Client: The target is the bacterial addiction module toxin RelE: MDYNFWFRAPRREGHRDLCRLDGSVRLRVLKALDKIAANPRPSSGSEPGYGKPLGNSGGTNLTGLFKVKLKRDGVRIVYKLEERDGVMLVIVIGMRTDDEVYREAARRKRAHGM

The starting nanobody, numbered sequentially, is: EVQLVESGGGLVQPGGSLRLSCAASRFTYGIRFMYWVRQAPGKGLEWVSEIEQESGTTKYPDSVKGRFTISRDNAKNTLYLQMNSLRPEDTAVYYCAADEFGGRGGWVRPTLYRGQGTLVTVSS

Here is the predicted structure of the unmutated complex.
């Protein structure tokens, strides 16, 4: 399954997250997003994959979302997969703690009716 | 698709100055950031400077701050890097890069373009 990463245009909150990063981190995140989109689901058997599926976290429901942590920069990326269109929808990019990123992901999920 | 062509590289003595140019063309959508990055022999890519197109805000890492200045001439679609007080450790291939954000319907995606590079050698 071939995916490309995208941001939802009207709100563009994930794109704004990207733009707030320092330039060196932003360039590494852009490279990582392309790499994640090539294998965005969890690893299965011998198949490579980057995403960790999310569920309830801190009293919020994140079911249907995935996360990748970029250890070097401490950046977390939360996204949703739209299989019909081959879209990896980037919801949150943050250098915050897991709890902070999950709360923001839940807020954006509710705000966009996801 | 965005085309970036760098020029202005060359050999310069330590303490000298050099100005790089990057001609940008063939963009269909807006460009959010333009960058200079460099690759020294045997090393990875290093971010050297950026300019946000809408605000004009510039940023630099400590290694070049105060010595390098990024600027843009919007009428000519040209990005510049003025490099002063050059040191041997500034020797690298310098690349111009740009984020073009484009989309379709309700979706937006930045695409990073990079030029072919121009060599700067700082040596006695």
């Amino acid at each position: 399954m071939d995916y490309n990463f995208w941001f939802r245009a009207p709100r563009r909150e994930g794109h704004r997250d990207l733009c707030r990063l320092d330039g060196s981190v932003r360039l590494r995140v852009l490279k990582a997003l392309d790499k994640i989109a090539a294998n965005p689901r969890p690893s299965s058997g011998s198949e490579p994959g980057y995403g960790k599926p999310l569920g309830n976290s801190g009293g919020t429901n994140l079911t249907g979302l995935f996360k990748v942590k970029l250890k070097r920069d401490g950046v977390r990326i939360v996204y949703k997969l739209e299989e019909r269109d081959g879209v990896m929808l980037v919801i949150v990019i943050g250098m915050r703690t897991d709890d902070e990123v999950y709360r923001e992901a839940a807020r954006r999920k509710r705000a966009h009716g996801m | 698709e965005v085309q970036l062509v760098e020029s202005g590289g060359g050999l310069v003595q330590p303490g000298g100055s050099l100005r790089l140019s990057c001609a940008a063309s063939r963009f269909t959508y807006g460009i959010r950031f333009m960058y200079w990055v460099r690759q020294a022999p045997g090393k990875g890519l290093e971010w050297v400077s950026e300019i946000e197109q809408e605000s004009g805000t510039t940023k630099y890492p400590d290694s070049v701050k105060g010595r390098f200045t990024i600027s843009r001439d919007n009428a000519k679609n040209t990005l510049y890097l003025q490099m002063n007080s050059l040191r041997p450790e500034d020797t690298a291939v310098y690349y111009c890069a740009a984020d073009e954000f484009g989309g379709r319907g309700g979706w937006v995606r930045p695409t990073l373009y990079r030029g072919q590079g121009t060599l700067v050698t700082v040596s006695s």

Consultant: All the structures and outcomes here are computed predictions, and none has been confirmed by experiment.

Client: What does F33Y/D99V/V108F do to the nanobody?

Consultant: Predicted binding is essentially unchanged. Binder Tyr33 lies against target Cys19 and Arg26, as phenylalanine did, and Val99 meets target Leu30. In CDR3, Phe108 keeps the backbone hydrogen bond to target Phe7 and spreads from Ala9 onto Phe7, Arg8 and His15. Binder Arg32 leaves target Cys19. The extra packing brings no net gain, so the starting design remains the template.

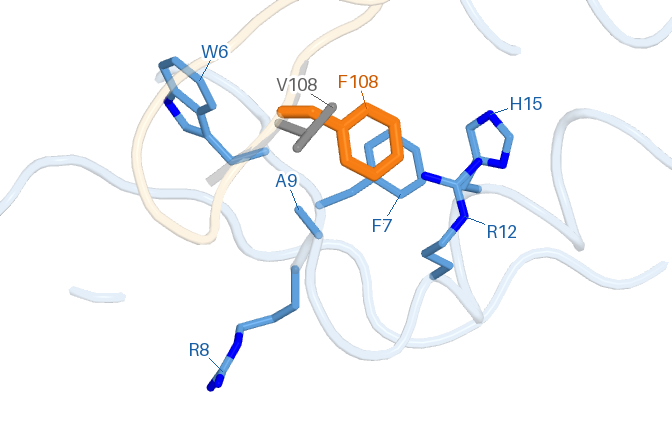
V108F near target Phe7, Ala9 and His15, with the old side chain gray, the new one orange and target residues blue. These views use one predicted model apiece and draw its polar contacts as dashes; the description keeps to bonds found in a majority of the models.

Client: What about Y35W/R104L?

Consultant: It is predicted to bind far more weakly, with no reliable placement on RelE. In the template, binder Tyr35 hydrogen-bonds to target Arg26 and rests on Leu27, while binder Arg104 only grazes target Trp6. Tryptophan is bulkier and lacks tyrosine's hydroxyl, making Y35W the likelier cause.

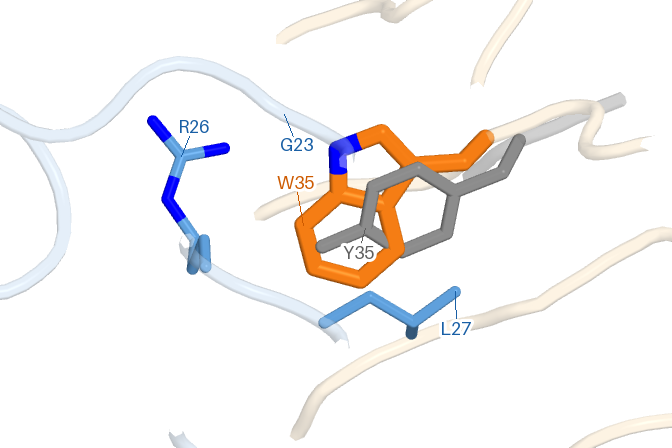
Y35W beside target Gly23, Arg26 and Leu27.

Client: And E50S/F101L/R109F?

Consultant: Predicted binding is greatly reduced, and the bound arrangement is uncertain. The changes remove the charges that pair binder Glu50 with target Arg26 and binder Arg109 with target Asp34. Either loss may matter more than replacing Phe101, which only brushes target His15.

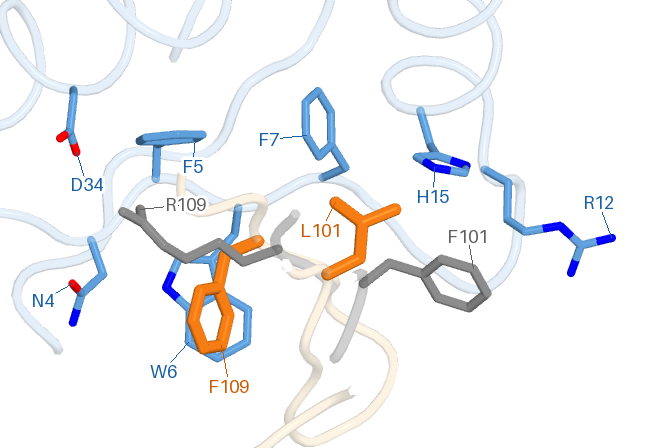
R109F and F101L with target Phe5, Trp6, His15 and Asp34.

Client: How does G102K/V108I/R109M fare?

Consultant: It is predicted to bind more tightly and becomes the template. The nanobody shifts: Ile108 makes its backbone hydrogen bond with target Ala9 instead of Phe7, and also reaches Arg11, Gly14 and His15. Met109 gives up arginine's bonds to target Phe5 and Asp34 and lies against Arg8, so that salt bridge is dispensable here. Binder Lys102 has no lasting contact, but Phe101 gains target Leu18 and Arg32 hydrogen-bonds to target His15. The gain may come from the whole rearrangement.

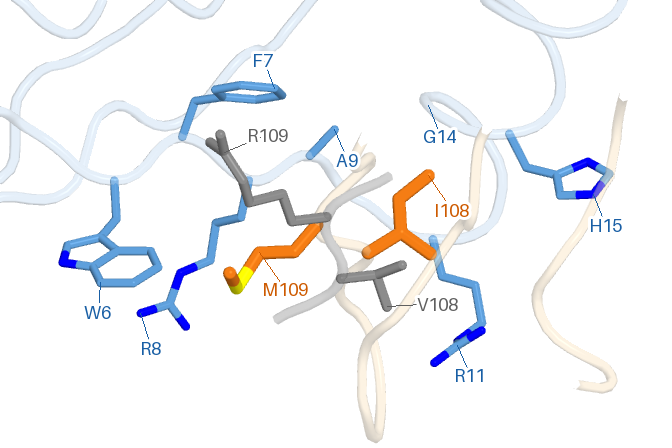
V108I and R109M among target Arg8, Ala9, Arg11 and His15.

Client: On that template, what does R104A/W107K do?

Consultant: Predicted binding is sharply reduced. Binder Trp107 covers target Arg8, Ala9, Pro10, Leu89 and Met114. Lys107 instead touches target Trp6, Val87 and Leu89 and pairs with Glu82, while binder Ala104 also meets that tryptophan. The new salt bridge apparently cannot make up for a broad aromatic ring, though neither change is isolated.

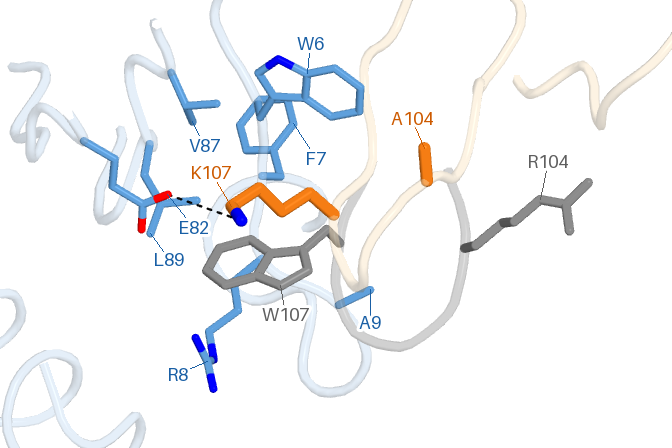
W107K and R104A near target Trp6, Glu82, Val87 and Leu89.

Client: What happens with G106E/W107Y?

Consultant: This design is predicted to bind much more weakly. Glu106 forms a salt bridge with target Arg8, and its backbone bond moves from target Arg11 to Ala9. Tyr107 sits on target Trp6 and Leu89. The nanobody shifts, losing the hydrogen bonds from Arg32 to target His15 and from Ile108 to target Ala9, plus Asp99's contact with target Leu30. Those losses may outweigh the new pairing.

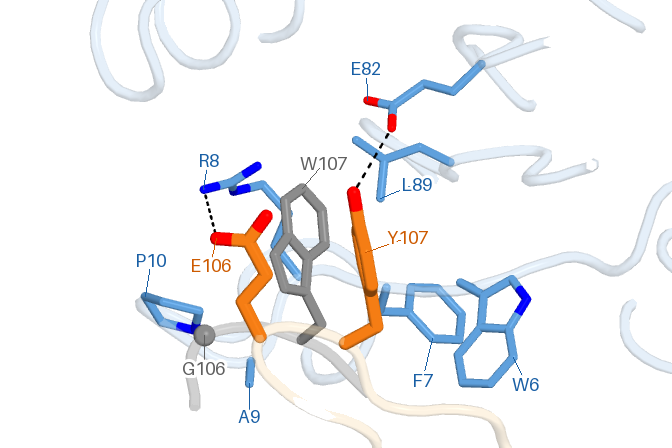
W107Y and G106E with target Trp6, Arg8, Ala9 and Leu89.

Client: And R32Y/G106Q/I108D?

Consultant: Predicted binding is greatly reduced, with no dependable structure to inspect. Ile108 normally nestles among target Ala9, Arg11, Gly14 and His15, where burying aspartate's charge could be costly. The template's hydrogen bonds from Arg32 to target His15 and from Gly106 to target Arg11 are also at risk.

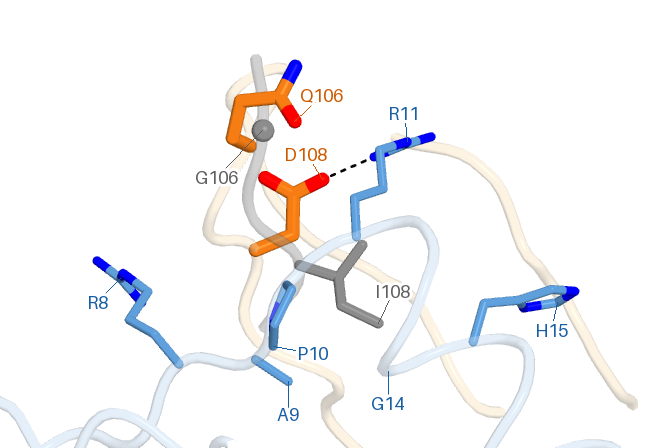
I108D and G106Q near target Ala9, Arg11 and His15.

Client: What about I108W/P110I/L112Y?

Consultant: It is predicted to bind far more weakly, and its position is unresolved. In the template, binder Pro110 fits against target Phe7, Leu18 and Leu30, and binder Leu112 against target Leu27. Enlarging both along with Ile108 may overcrowd the interface, and losing proline may loosen the loop.

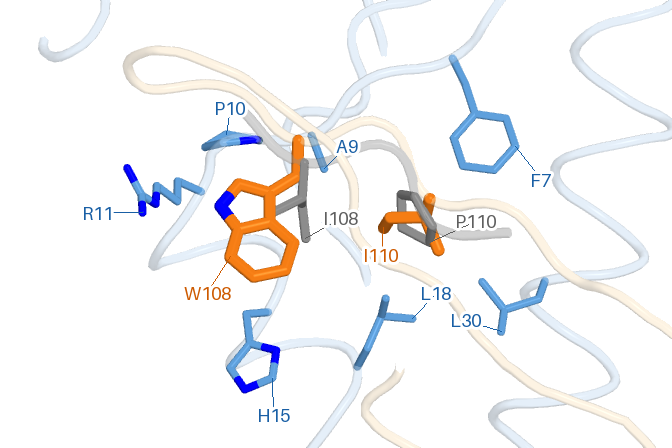
I108W and P110I with target Phe7, His15, Leu18 and Leu30.

Client: How does D99R/R104K/G105S do?

Consultant: Again predicted binding is much reduced, without a trustworthy pose. Binder Asp99 lies against target Leu30, where a long, positive arginine may fit poorly. Binder Gly105 hydrogen-bonds through its backbone to target Arg11, a geometry serine could disturb. Binder Arg104 has little contact to lose.

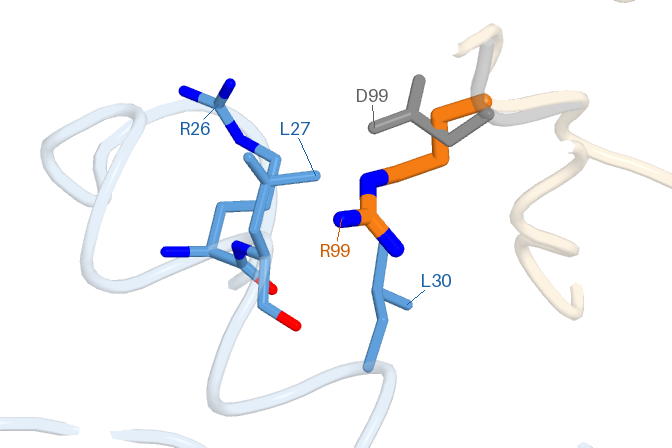
D99R, laid onto the template's pose, beside target Arg26, Leu27 and Leu30.

Client: What does D99L/W107Y give?

Consultant: Predicted binding is improved, and this becomes the template. Leu99 keeps the contact with target Leu30 but offers it a hydrocarbon instead of a charge. Tyr107 rests on target Trp6 and Leu89. The backbone pairing returns to its starting register, binder Gly106 with target Ala9 and binder Ile108 with target Phe7. The same tyrosine fared poorly alongside G106E, so context seems to matter, and Leu99 plausibly contributes.

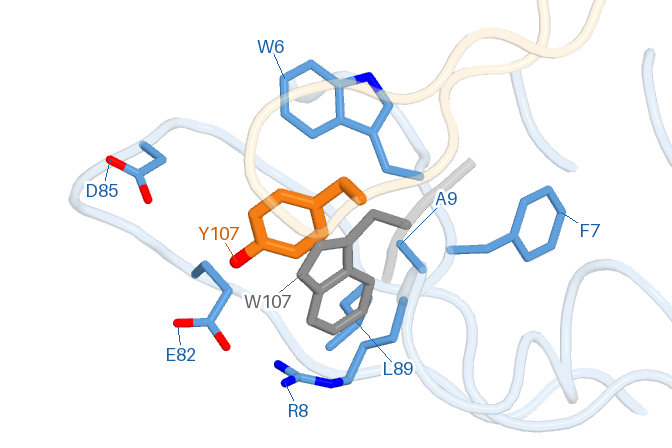
W107Y near target Trp6, Arg8 and Leu89.

Client: From there, what about R104W/Y107L/I108L?

Consultant: It is predicted to bind more weakly. Trp104 gains a contact with target Trp6, but Leu107 trades target Leu89 for Val87, and Leu108 loses target Arg8 while keeping its backbone bond. The ring at 107 or isoleucine's shape at 108 may fit better than leucine.

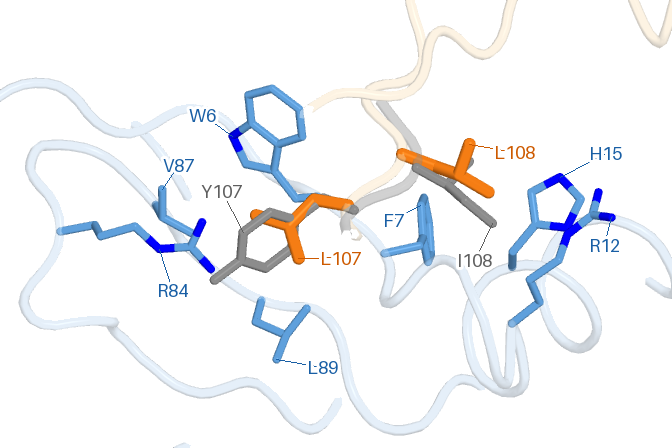
I108L and Y107L with target Trp6, Phe7, Val87 and Leu89.

Client: And R32A/E52D/M109R?

Consultant: Predicted binding is greatly reduced. Where Met109 touches only target Trp6, Arg109 also regains the hydrogen bond to Phe5 and the salt bridge with Asp34. However, Ala32 loses arginine's contact with target Cys19, and binder position 52 has no stable contact either way. Shortening Arg32 is a plausible cost, although Arg109's added bonds need not be a benefit.

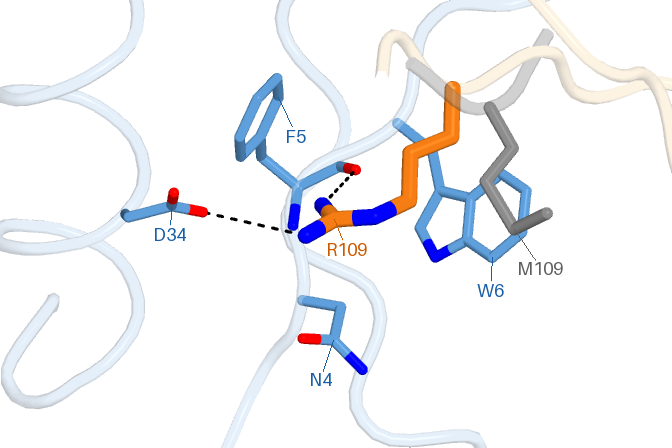
M109R beside target Asn4, Phe5, Trp6 and Asp34.

Client: What happens with K59Y/M109H?

Consultant: The design is predicted to bind more weakly. His109 keeps target Trp6 and adds a hydrogen bond to the Phe5 backbone, while binder position 59 still has no regular partner. Binder Pro110 gains target Leu18 and Leu30, but Ile108 loses its packing against target Phe7 and His15. These mixed contacts do not clearly explain the decline.

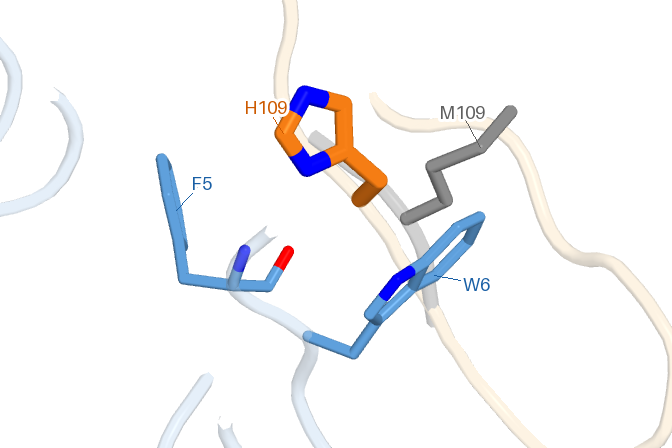
M109H next to target Phe5 and Trp6.

Client: How about R32G/Y107W?

Consultant: Predicted binding is sharply reduced. Trp107 touches target Trp6 and Leu89 just as tyrosine does, whereas Gly32 loses target Cys19. That points toward position 32, where glycine could also make CDR1 floppier, though the larger ring may share the blame.

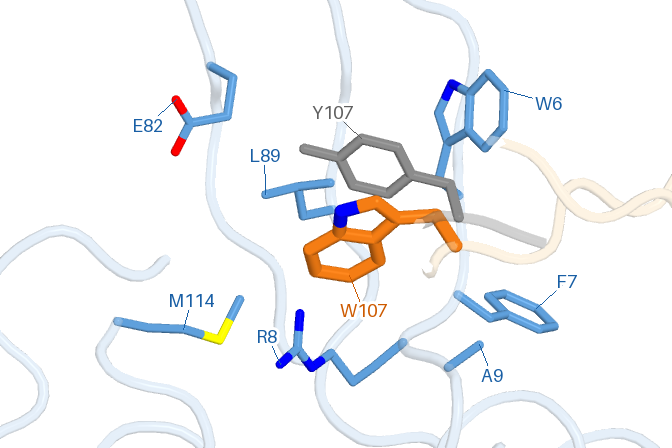
Y107W with target Trp6, Leu89 and Met114.

Client: And L99W/G106L/I108N?

Consultant: It is predicted to bind far more weakly, and no convincing complex emerges. Tryptophan may be too large against target Leu30, leucine may strain the backbone pairing with target Ala9, and asparagine puts a polar group where isoleucine packs against target Phe7 and His15.

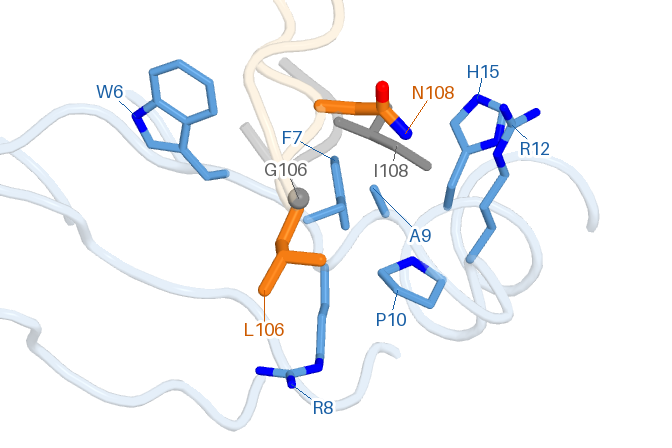
I108N and G106L near target Phe7, Ala9 and His15.

Client: What does F33D/R104V/I108M do?

Consultant: Predicted binding is much reduced. Asp33 forms a salt bridge with target Arg26 but forfeits phenylalanine's packing on that residue and Cys19, and binder Lys59 now brings a like charge near the same arginine. Met108 keeps its backbone bond but stops packing against target Phe7, Arg8 and His15. Val104 picks up target Trp6, yet the lost packing seems to dominate.

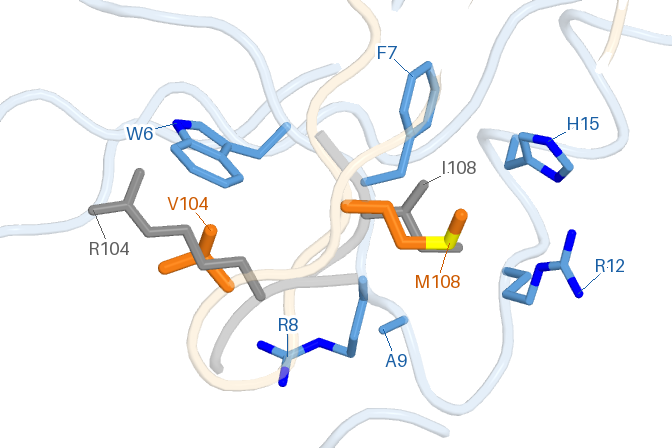
I108M and R104V with target Trp6, Phe7, Ala9 and Arg12.

Client: What about G30S/G103D/G106E?

Consultant: This design is predicted to bind more tightly and becomes the template. Asp103 forms a salt bridge with target Arg12, where glycine had no partner. Glu106 forms another with target Arg8 and preserves the backbone bond to Ala9. Binder Ser30 makes no lasting contact, so the acids facing this arginine-rich stretch are the likely contributors. Unlike in its earlier pairing with W107Y, G106E now arrives without a shift in pose.

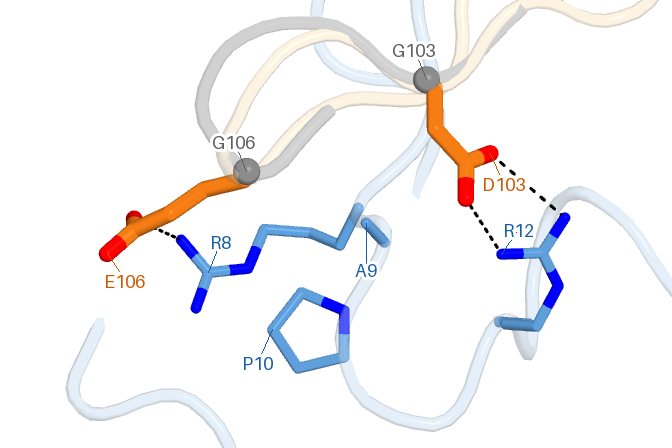
G106E and G103D beside target Arg8, Ala9 and Arg12.

Client: How does Y35A/E50D/Y107N fare?

Consultant: Predicted binding is greatly reduced. Ala35 loses tyrosine's hydrogen bond to target Arg26 and its contact with Leu27. Asn107 keeps target Trp6 but loses Leu89, and binder Arg32 and Ile108 also shed packing. Asp50 still pairs with target Arg26, so the missing rings are the likelier cause.

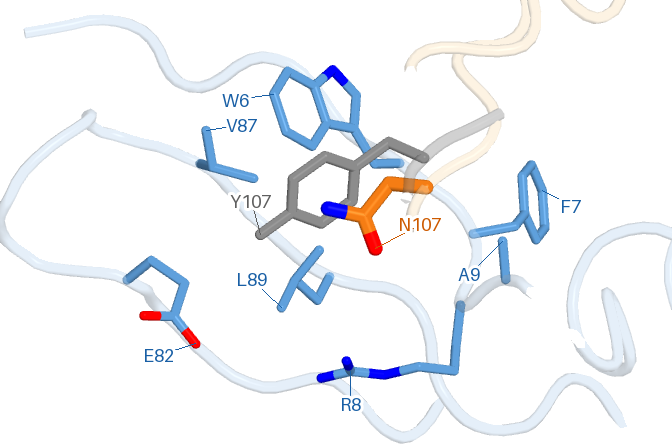
Y107N near target Trp6, Val87 and Leu89.

Client: And R32A/E106G/M109R?

Consultant: It is predicted to bind much more weakly. Gly106 loses the salt bridge with target Arg8, binder Asp103 parts from target Arg12, and Ala32 no longer reaches target Cys19. Arg109 recovers its bonds to target Phe5 and Asp34, apparently too little to compensate.

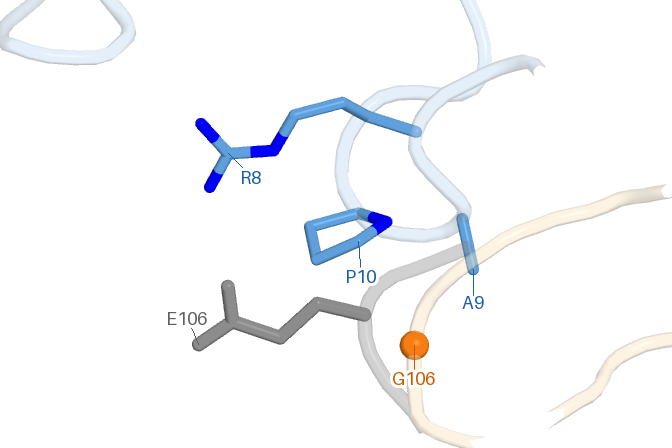
E106G with target Arg8, Ala9 and Pro10.

Client: Which design is best overall?

Consultant: The one combining G102K/V108I/R109M, D99L/W107Y and G30S/G103D/G106E. It is predicted to bind far more tightly than the start, with a confidently modelled interface. Its sequence is: EVQLVESGGGLVQPGGSLRLSCAASRFTYSIRFMYWVRQAPGKGLEWVSEIEQESGTTKYPDSVKGRFTISRDNAKNTLYLQMNSLRPEDTAVYYCAALEFKDRGEYIMPTLYRGQGTLVTVSS

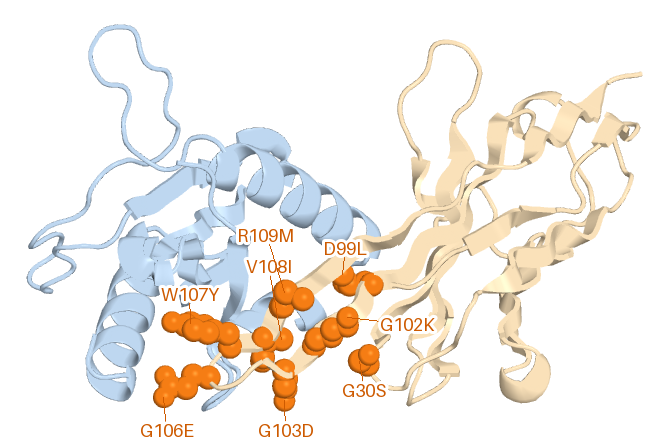
The final complex, with the target pale blue, the binder pale orange and side chains that differ from the start as orange spheres.

Client: So what does RelE want from a binder?

Consultant: The predictions favor a CDR3 whose backbone pairs with target Ala9 and Phe7 through positions 106 and 108. Around that pairing, they favor isoleucine at 108, an aromatic ring at 107 against target Trp6 and Leu89, and acids at 103 and 106 facing target Arg12 and Arg8. Nonpolar binder residues complete the fit: Met109 and Pro110 on the target strand around Trp6, Leu99 on target Leu30, Phe101 on target His15, Leu18 and Cys19, and Leu112 on target Leu27.

Outside CDR3, they favor keeping Arg32 and Phe33 against target Cys19, Tyr35 and Glu50 bonded to target Arg26, and framework Trp47 on target Gly23, Ser24 and Leu27.

Because the changes come in groups, each preference is an inference. Still, the predictions argue against shortening binder Arg32, removing the rings at 33, 35 or 107, making 108 polar, enlarging several packed residues at once, or trading established packing for a salt bridge.